# Substitutions in a minibinder against a Bacillota NUDIX hydrolase

The target is a NUDIX hydrolase from Bacillota.

Target sequence: MIQHNHSLIIIKNSAPGIKTKYLTYYDERWDCKLFPNLKTADKDNEAFIISNLSNDLGIPKKEIKCKYISSRVQEKYSVSHNENRVYNHRLYEVEFINIPKIMNENDFSIKSRHYYWMTISEMEKDDNIMKKNMEVVDFVKECEK

Starting binder sequence: NPDDPADVERELRKMEEIARNNPSLQRRLADLRAEGASLAELRRSREIFTEYAAQGEGSLARLAEQ

Predicted complex (target, then binder):
Amino acid sequence: MIQHNHSLIIIKNSAPGIKTKYLTYYDERWDCKLFPNLKTADKDNEAFIISNLSNDLGIPKKEIKCKYISSRVQEKYSVSHNENRVYNHRLYEVEFINIPKIMNENDFSIKSRHYYWMTISEMEKDDNIMKKNMEVVDFVKECEK
Amino acid sequence: NPDDPADVERELRKMEEIARNNPSLQRRLADLRAEGASLAELRRSREIFTEYAAQGEGSLARLAEQ
Repeated sequence: MIQHNHSLIIIKNSAPGIKTKYLTYYDERWDCKLFPNLKTADKDNEAFIISNLSNDLGIPKKEIKCKYISSRVQEKYSVSHNENRVYNHRLYEVEFINIPKIMNENDFSIKSRHYYWMTISEMEKDDNIMKKNMEVVDFVKECEK
Repeated sequence: NPDDPADVERELRKMEEIARNNPSLQRRLADLRAEGASLAELRRSREIFTEYAAQGEGSLARLAEQ
């Protein structure tokens, strides 16, 4: 049985009277806005996440905090391979000590990647996100209860 | 114009059928029931369930390949 280990990253932006927004990015391969994600590292995954985000967003590593939140294991039948496959998603929350000014915009580009601040409600109303990535949206929503 | 309970139940039964072998869809359906989702929301959700199920493992497999 093949096990696929992926880390999902939530980065929150909150203000008084405004619903919490989560950082997403447009992924060209998926043609969809996704939470930041990467393959789970065998060792020191939090440091790996911090390093990856530091490189992607241009934020110094010391300004990035990462903590594990939860995991979900899902088995799904693969029609193309006639077998069940196991997916292990780990959810991490990341916080920045100092948020770069560009990230105060509702959407922005850094290093050729475009990012969007989205509420869970906005994600649920996006048919493309829900058709392609419903289980991740629901996982985050459940963890944030 | 309040939602006809018979129409609501019919949509829920259709979504149960689509979700039969999909734990993610089963969880979402339970939430829709608990929230008392409107008929319009259920009809939209059924279309999304259909598309999601047609993709099967595709979304998870694409994520895993990154």

Every structure and outcome described here is computed, and none rests on a binding measurement.

## 1. R44F

R44, in the binder's third helix, forms a salt bridge with target D127, lies against K125 and hydrogen-bonds to the backbone of E124 and K125. Replacing it with phenylalanine brings a large predicted loss. The mutant cannot be placed reliably on the target, probably because an uncharged ring can replace neither the salt bridge nor the hydrogen bonds. The starting design remains the running best.

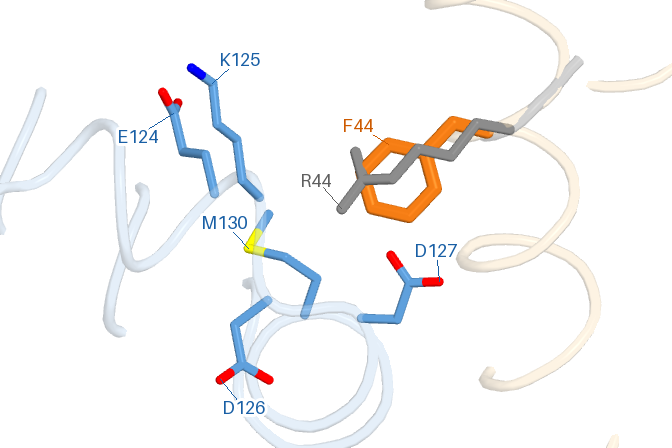
R44F laid onto the earlier design's pose, with the old side chain gray, the new one orange and target residues, including E124, K125 and D127, blue. Each close-up shows one of several predicted models, with close polar atoms joined by dashes; a bond that most other predictions lack is treated as absent in the text.

## 2. E35F

E35, in the binder's second helix, pairs with target K141. Phenylalanine here is expected to hurt. No dependable binding arrangement emerges, and trading a charge pair for an exposed hydrophobic ring is a plausible cause. E35 stays.

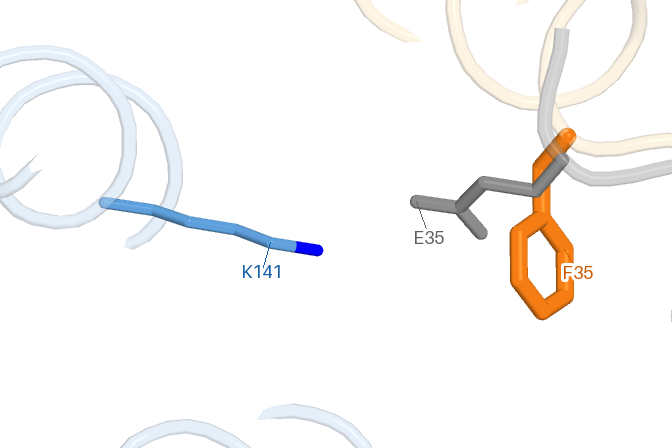
E35F beside target K141.

## 3. I48V and S59V

Binder I48, in the third helix, rests on target D127, M130 and K131. Binder S59, in the fourth, touches target K132 and hydrogen-bonds to its backbone. With valine at both positions the predicted effect is positive, and this mutant becomes the running best.

V48 keeps the same neighbours. V59 holds target K132 through packing and a bond between the backbones, and also reaches W30 and L34. Elsewhere, binder E65 gains a hydrogen bond to target Y87, while binder R44 loses its bond to target E124. The added hydrophobic packing at 59 may explain the gain, though this mutant alone cannot separate the substitutions.

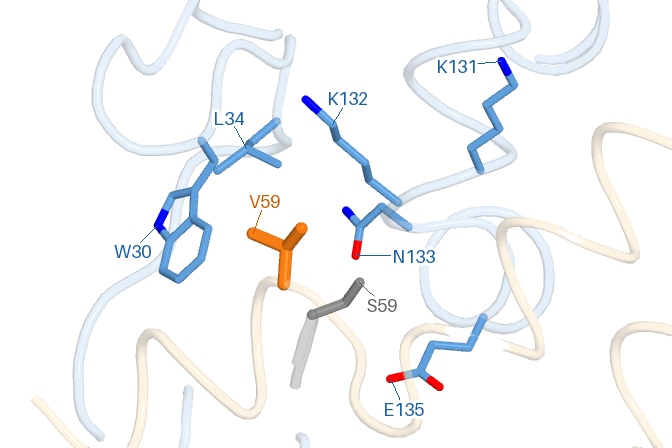
S59V among target W30, L34 and K132.

## 4. S24T and V48R

Binder S24, in the second helix, hydrogen-bonds to target D138, and binder V48 sits on target D127, M130 and K131. Together, threonine at 24 and arginine at 48 are expected to hurt badly. The modelled complex is too uncertain to show new contacts. A long, positive side chain may fit poorly beside target K131, but either substitution could contribute, and the pair is dropped.

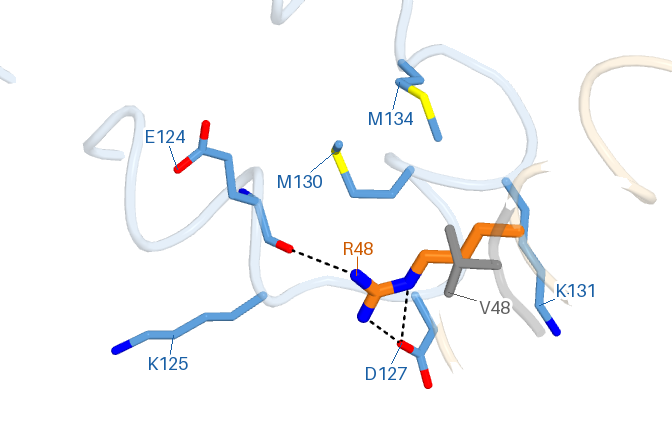
V48R with target D127, M130, K131 and M134.

## 5. R27K

In the running best, R27 of the second helix forms a salt bridge with target D138 and leans on E142, close to the like-charged R72. Lysine produces a large predicted loss and is not kept. It preserves the charge, yet the binder has no well-defined placement, which suggests that arginine's reach or its broad hydrogen-bonding tip matters.

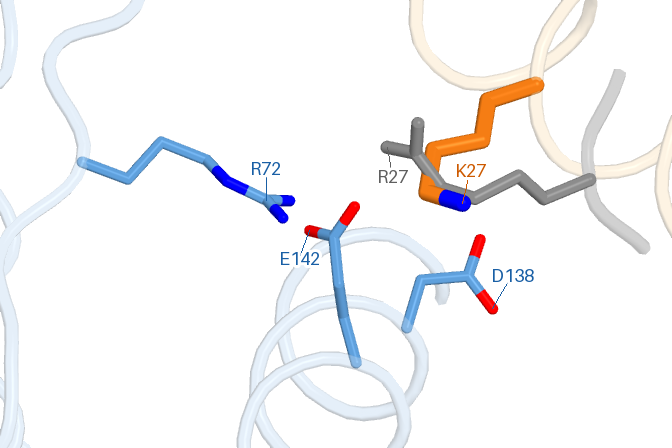
R27K near target R72, D138 and E142.

## 6. V48I

This substitution returns binder V48, which contacts target D127, M130 and K131, to the original isoleucine. The predicted effect is neutral, so V48 stays. Isoleucine touches the same residues, and binder R44 recovers its contacts with target E124 and K125. Since either branched side chain serves here, the gain in mutant 3 appears to come from S59V.

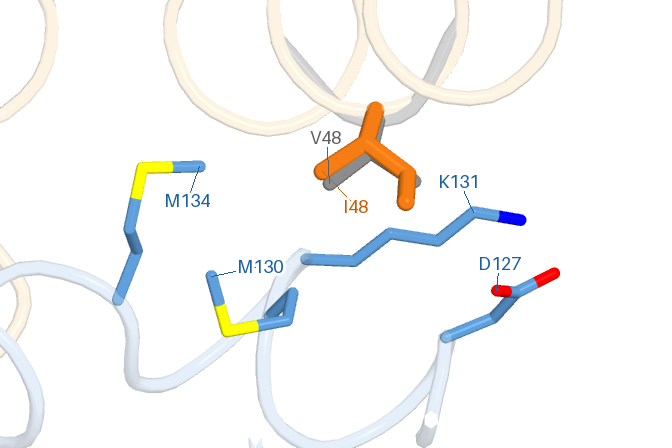
V48I against target D127, M130 and K131.

## 7. R27Q

Binder R27, the partner of target D138 and E142, now becomes glutamine. The predicted effect is strongly negative, and no trustworthy complex results. A shorter, neutral amide cannot form the salt bridge. Taken with the lysine mutant, this suggests that the site needs arginine's shape as well as any benefit of its charge. R27 is retained.

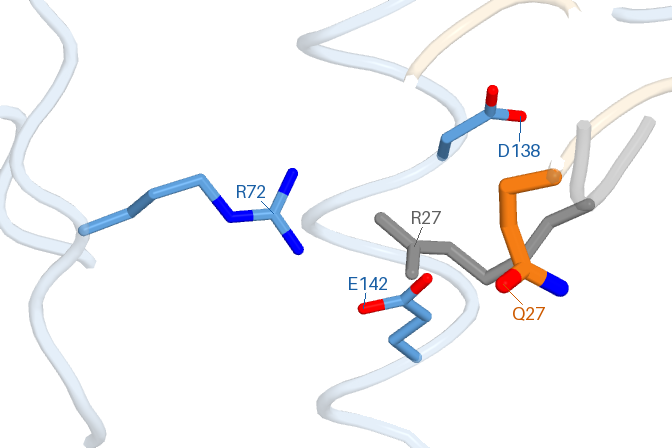
R27Q with target R72, D138 and E142.

## 8. V48Q and L60H

Binder V48 lies on target D127, M130 and K131. Binder L60, in the fourth helix, nestles against target L8, N37 and V136, and its backbone hydrogen-bonds to H6. Glutamine at 48 with histidine at 60 gives a large predicted loss, and neither is carried forward.

Q48 touches target M130 and hydrogen-bonds to D127 and the E124 backbone, but H60 finds no lasting partner. Binder S24 and R27 also lose their hold on target D138. Making both hydrophobic positions more polar probably disturbs the fit, though the share of each is unknown.

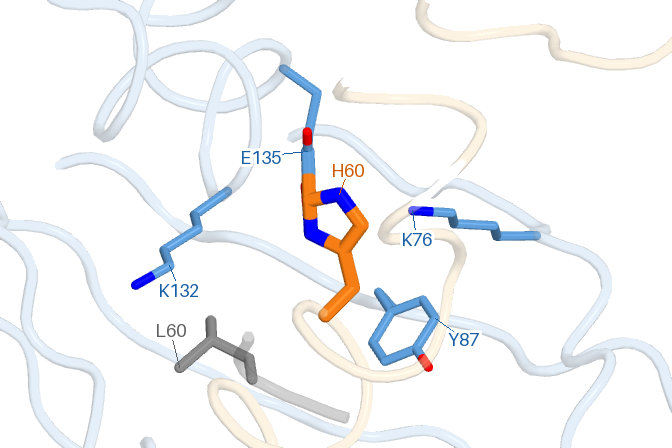
L60H, with the old binder laid onto the new pose, near target K76, Y87, K132 and E135.

## 9. E57D

E57, in the loop before the binder's fourth helix, only grazes target K76, Y77, S78 and Y87. Shortening it to aspartate is expected to make little difference. D57 gains a hydrogen bond to target S80, which may be worth little where water competes for it. The running best keeps E57.

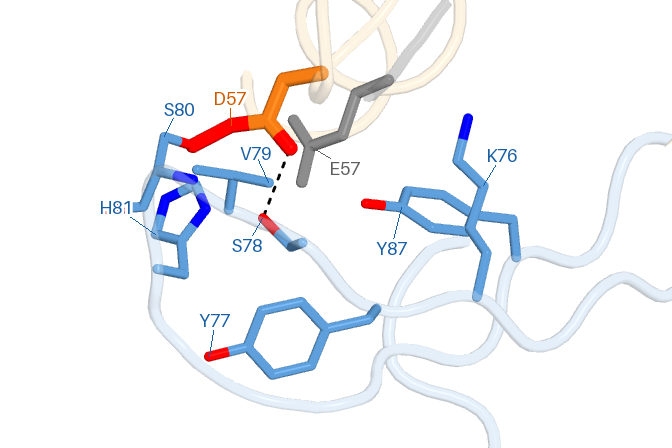
E57D beside target K76, S78, S80 and Y87.

## 10. E65K

Binder E65, at the end of the fourth helix, lies against target Y87 and hydrogen-bonds to it. Reversing its charge brings neither a predicted gain nor a loss. K65 has no persistent contact, and binder V59 slips away from target W30 and L34. The contacts do not explain why this costs nothing, and they caution against crediting V59's benefit to that packing alone. E65 stays.

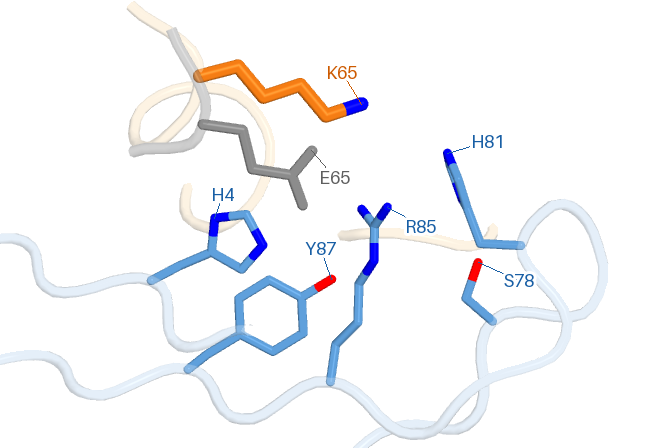
E65K near target H4, R85 and Y87.

## 11. V48W

Tryptophan replaces binder V48 on the patch formed by target D127, M130 and K131. This is expected to hurt severely, and valine is retained. W48 keeps those neighbours and adds target M134, but binder S24 loses contact with target D138. The bulky ring probably pushes the helices out of their preferred fit, even while touching more of the target.

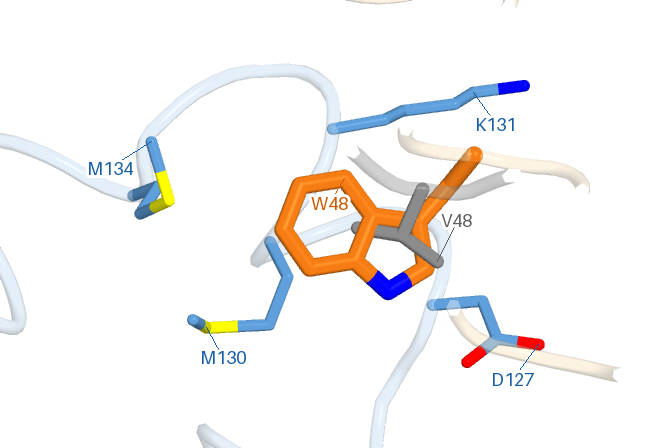
V48W against target D127, M130, K131 and M134.

## 12. L25M

Binder L25, in the second helix, rests against target M134. Methionine yields a predicted gain and joins the running best. M25 has the same partner, so the contacts offer no clear explanation. Its flexible, unbranched chain may simply settle more comfortably against M134.

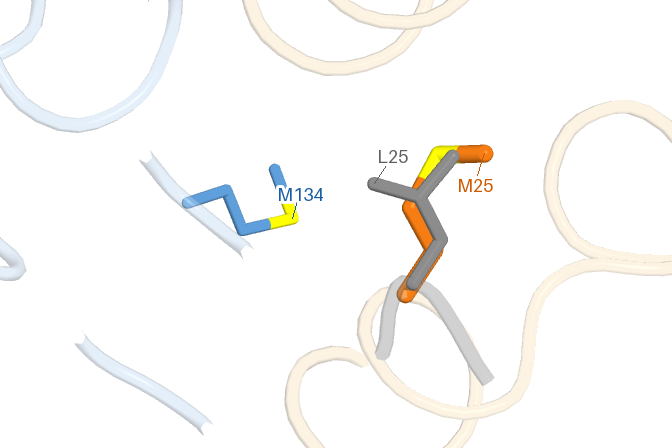
L25M beside target M134.

## 13. S24T

Binder S24, which touches and hydrogen-bonds to target D138, now becomes threonine on its own. The predicted effect is positive, making this mutant the running best. T24 gives up the hydrogen bond but fits against target M134, E135 and D138, so the packing from its extra methyl group seems to outweigh the lost bond. This points to V48R as the likely problem in mutant 4, although that mutant lacked M25.

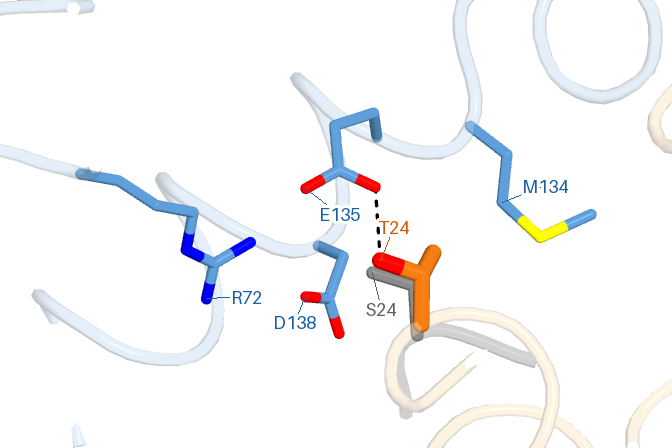
S24T among target M134, E135 and D138.

## 14. E51D

E51, in the binder's third helix, lies along target K131 and forms a salt bridge with it. Aspartate leaves the prediction essentially unchanged and is not adopted. D51 still touches K131 but loses the salt bridge, suggesting that this charge pair adds little.

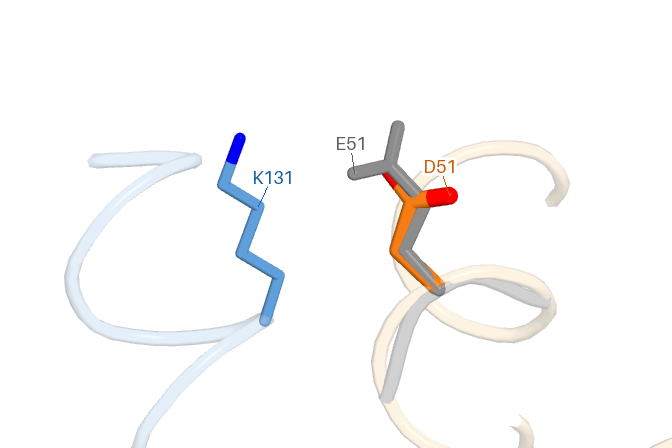
E51D next to target K131.

## 15. Y52M

Binder Y52, also in the third helix, spreads across target K131, M134 and E135 and hydrogen-bonds to E135. The change to methionine is a predicted loss. M52 reaches only target M134, and binder M25 loses its own contact there. The broad ring and its hydroxyl probably suit this mixed hydrophobic and charged surface better than a slim chain does. Y52 remains.

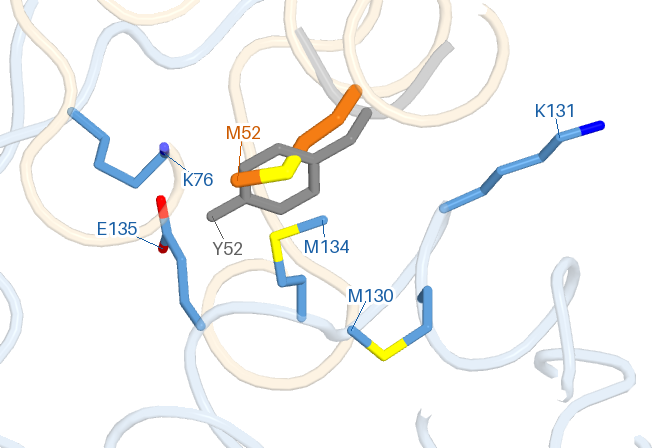
Y52M with target K131, M134 and E135.

## 16. V48E and E57K

Binder V48 contacts target D127, M130 and K131, while E57 in the running best now hydrogen-bonds to target S78 and S80. With glutamate at 48 and lysine at 57, the predicted effect is strongly negative, and both are discarded. The binder's position becomes uncertain. Burying a negative charge beside target D127 is a plausible cause, but the substitutions are not separated here.

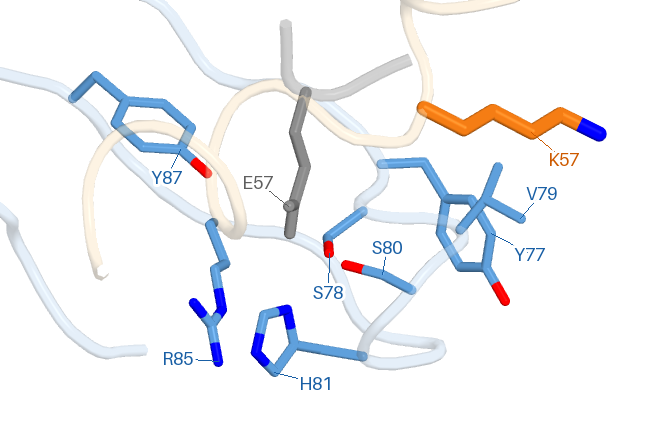
E57K laid onto the earlier design's pose, near target S78, S80, R85 and Y87.

## 17. Q66L

Q66, the binder's C-terminal residue, makes only glancing contact with target R29, W30 and K39. Leucine is expected neither to help nor to hurt. L66 settles against target H6, but a chain end may be too mobile to profit from this. The running best is unchanged.

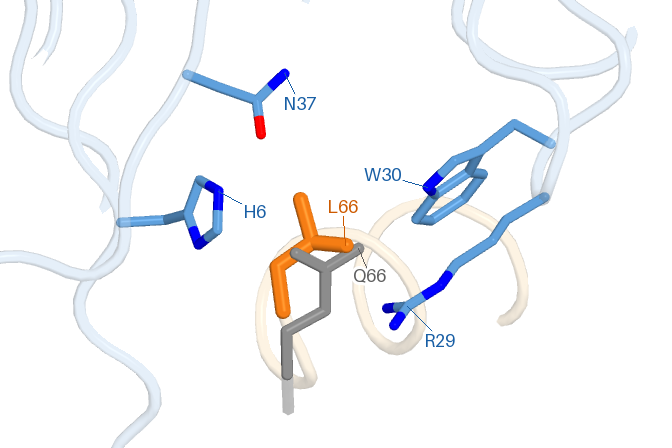
Q66L near target H6, R29, W30 and N37.

## 18. E57R

Arginine replaces binder E57, the hydrogen-bond partner of target S78 and S80. No appreciable change is predicted, and E57 stays. R57 merely brushes target K76 and S78, so those bonds appear dispensable. Tolerance of a positive charge here also makes V48E the likelier cause of the loss in mutant 16.

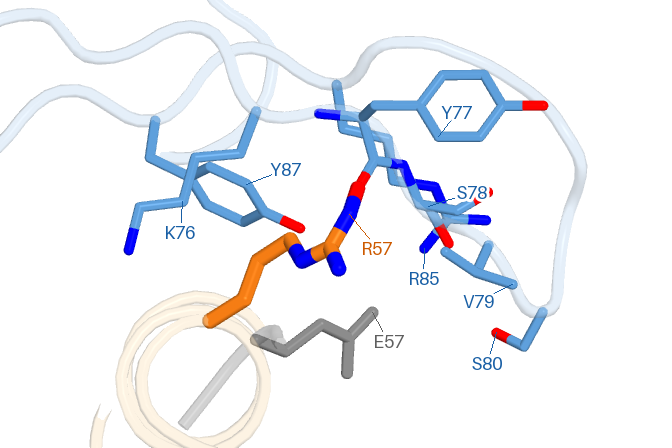
E57R beside target K76, S78 and S80.

## The final design and what the target favors

The best design overall is mutant 13, which carries S24T, L25M, I48V and S59V. It shows a large predicted gain over the start, and its interface is modelled with confidence.

Final binder sequence: NPDDPADVERELRKMEEIARNNPTMQRRLADLRAEGASLAELRRSREVFTEYAAQGEGVLARLAEQ

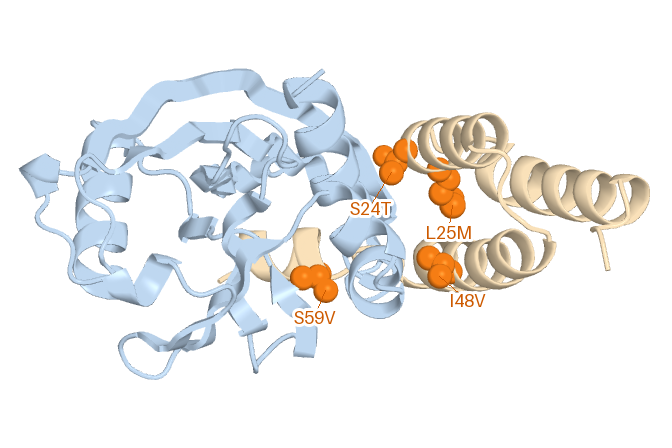
The whole final complex, with the target pale blue, the binder pale orange and the side chains that differ from the start as orange spheres.

The predictions favor close packing around target M134, with threonine at binder position 24, methionine at 25 and tyrosine at 52. They prefer valine to serine at binder position 59, beside target W30, L34 and K132. At binder position 48 they favor valine or isoleucine. Tryptophan there is expected to hurt badly, and charged or polar residues look risky, although these appear only in double mutants. The case for keeping binder L60 hydrophobic carries the same caveat.

Among the binder's charged residues, the predictions favor arginine at 27, facing target D138, and at 44, facing target D127. Even lysine is a poor substitute at 27, and phenylalanine is disfavored at both 44 and 35. Binder positions 51, 57, 65 and 66 tolerate the single substitutions tried, with no predicted gain from any of them.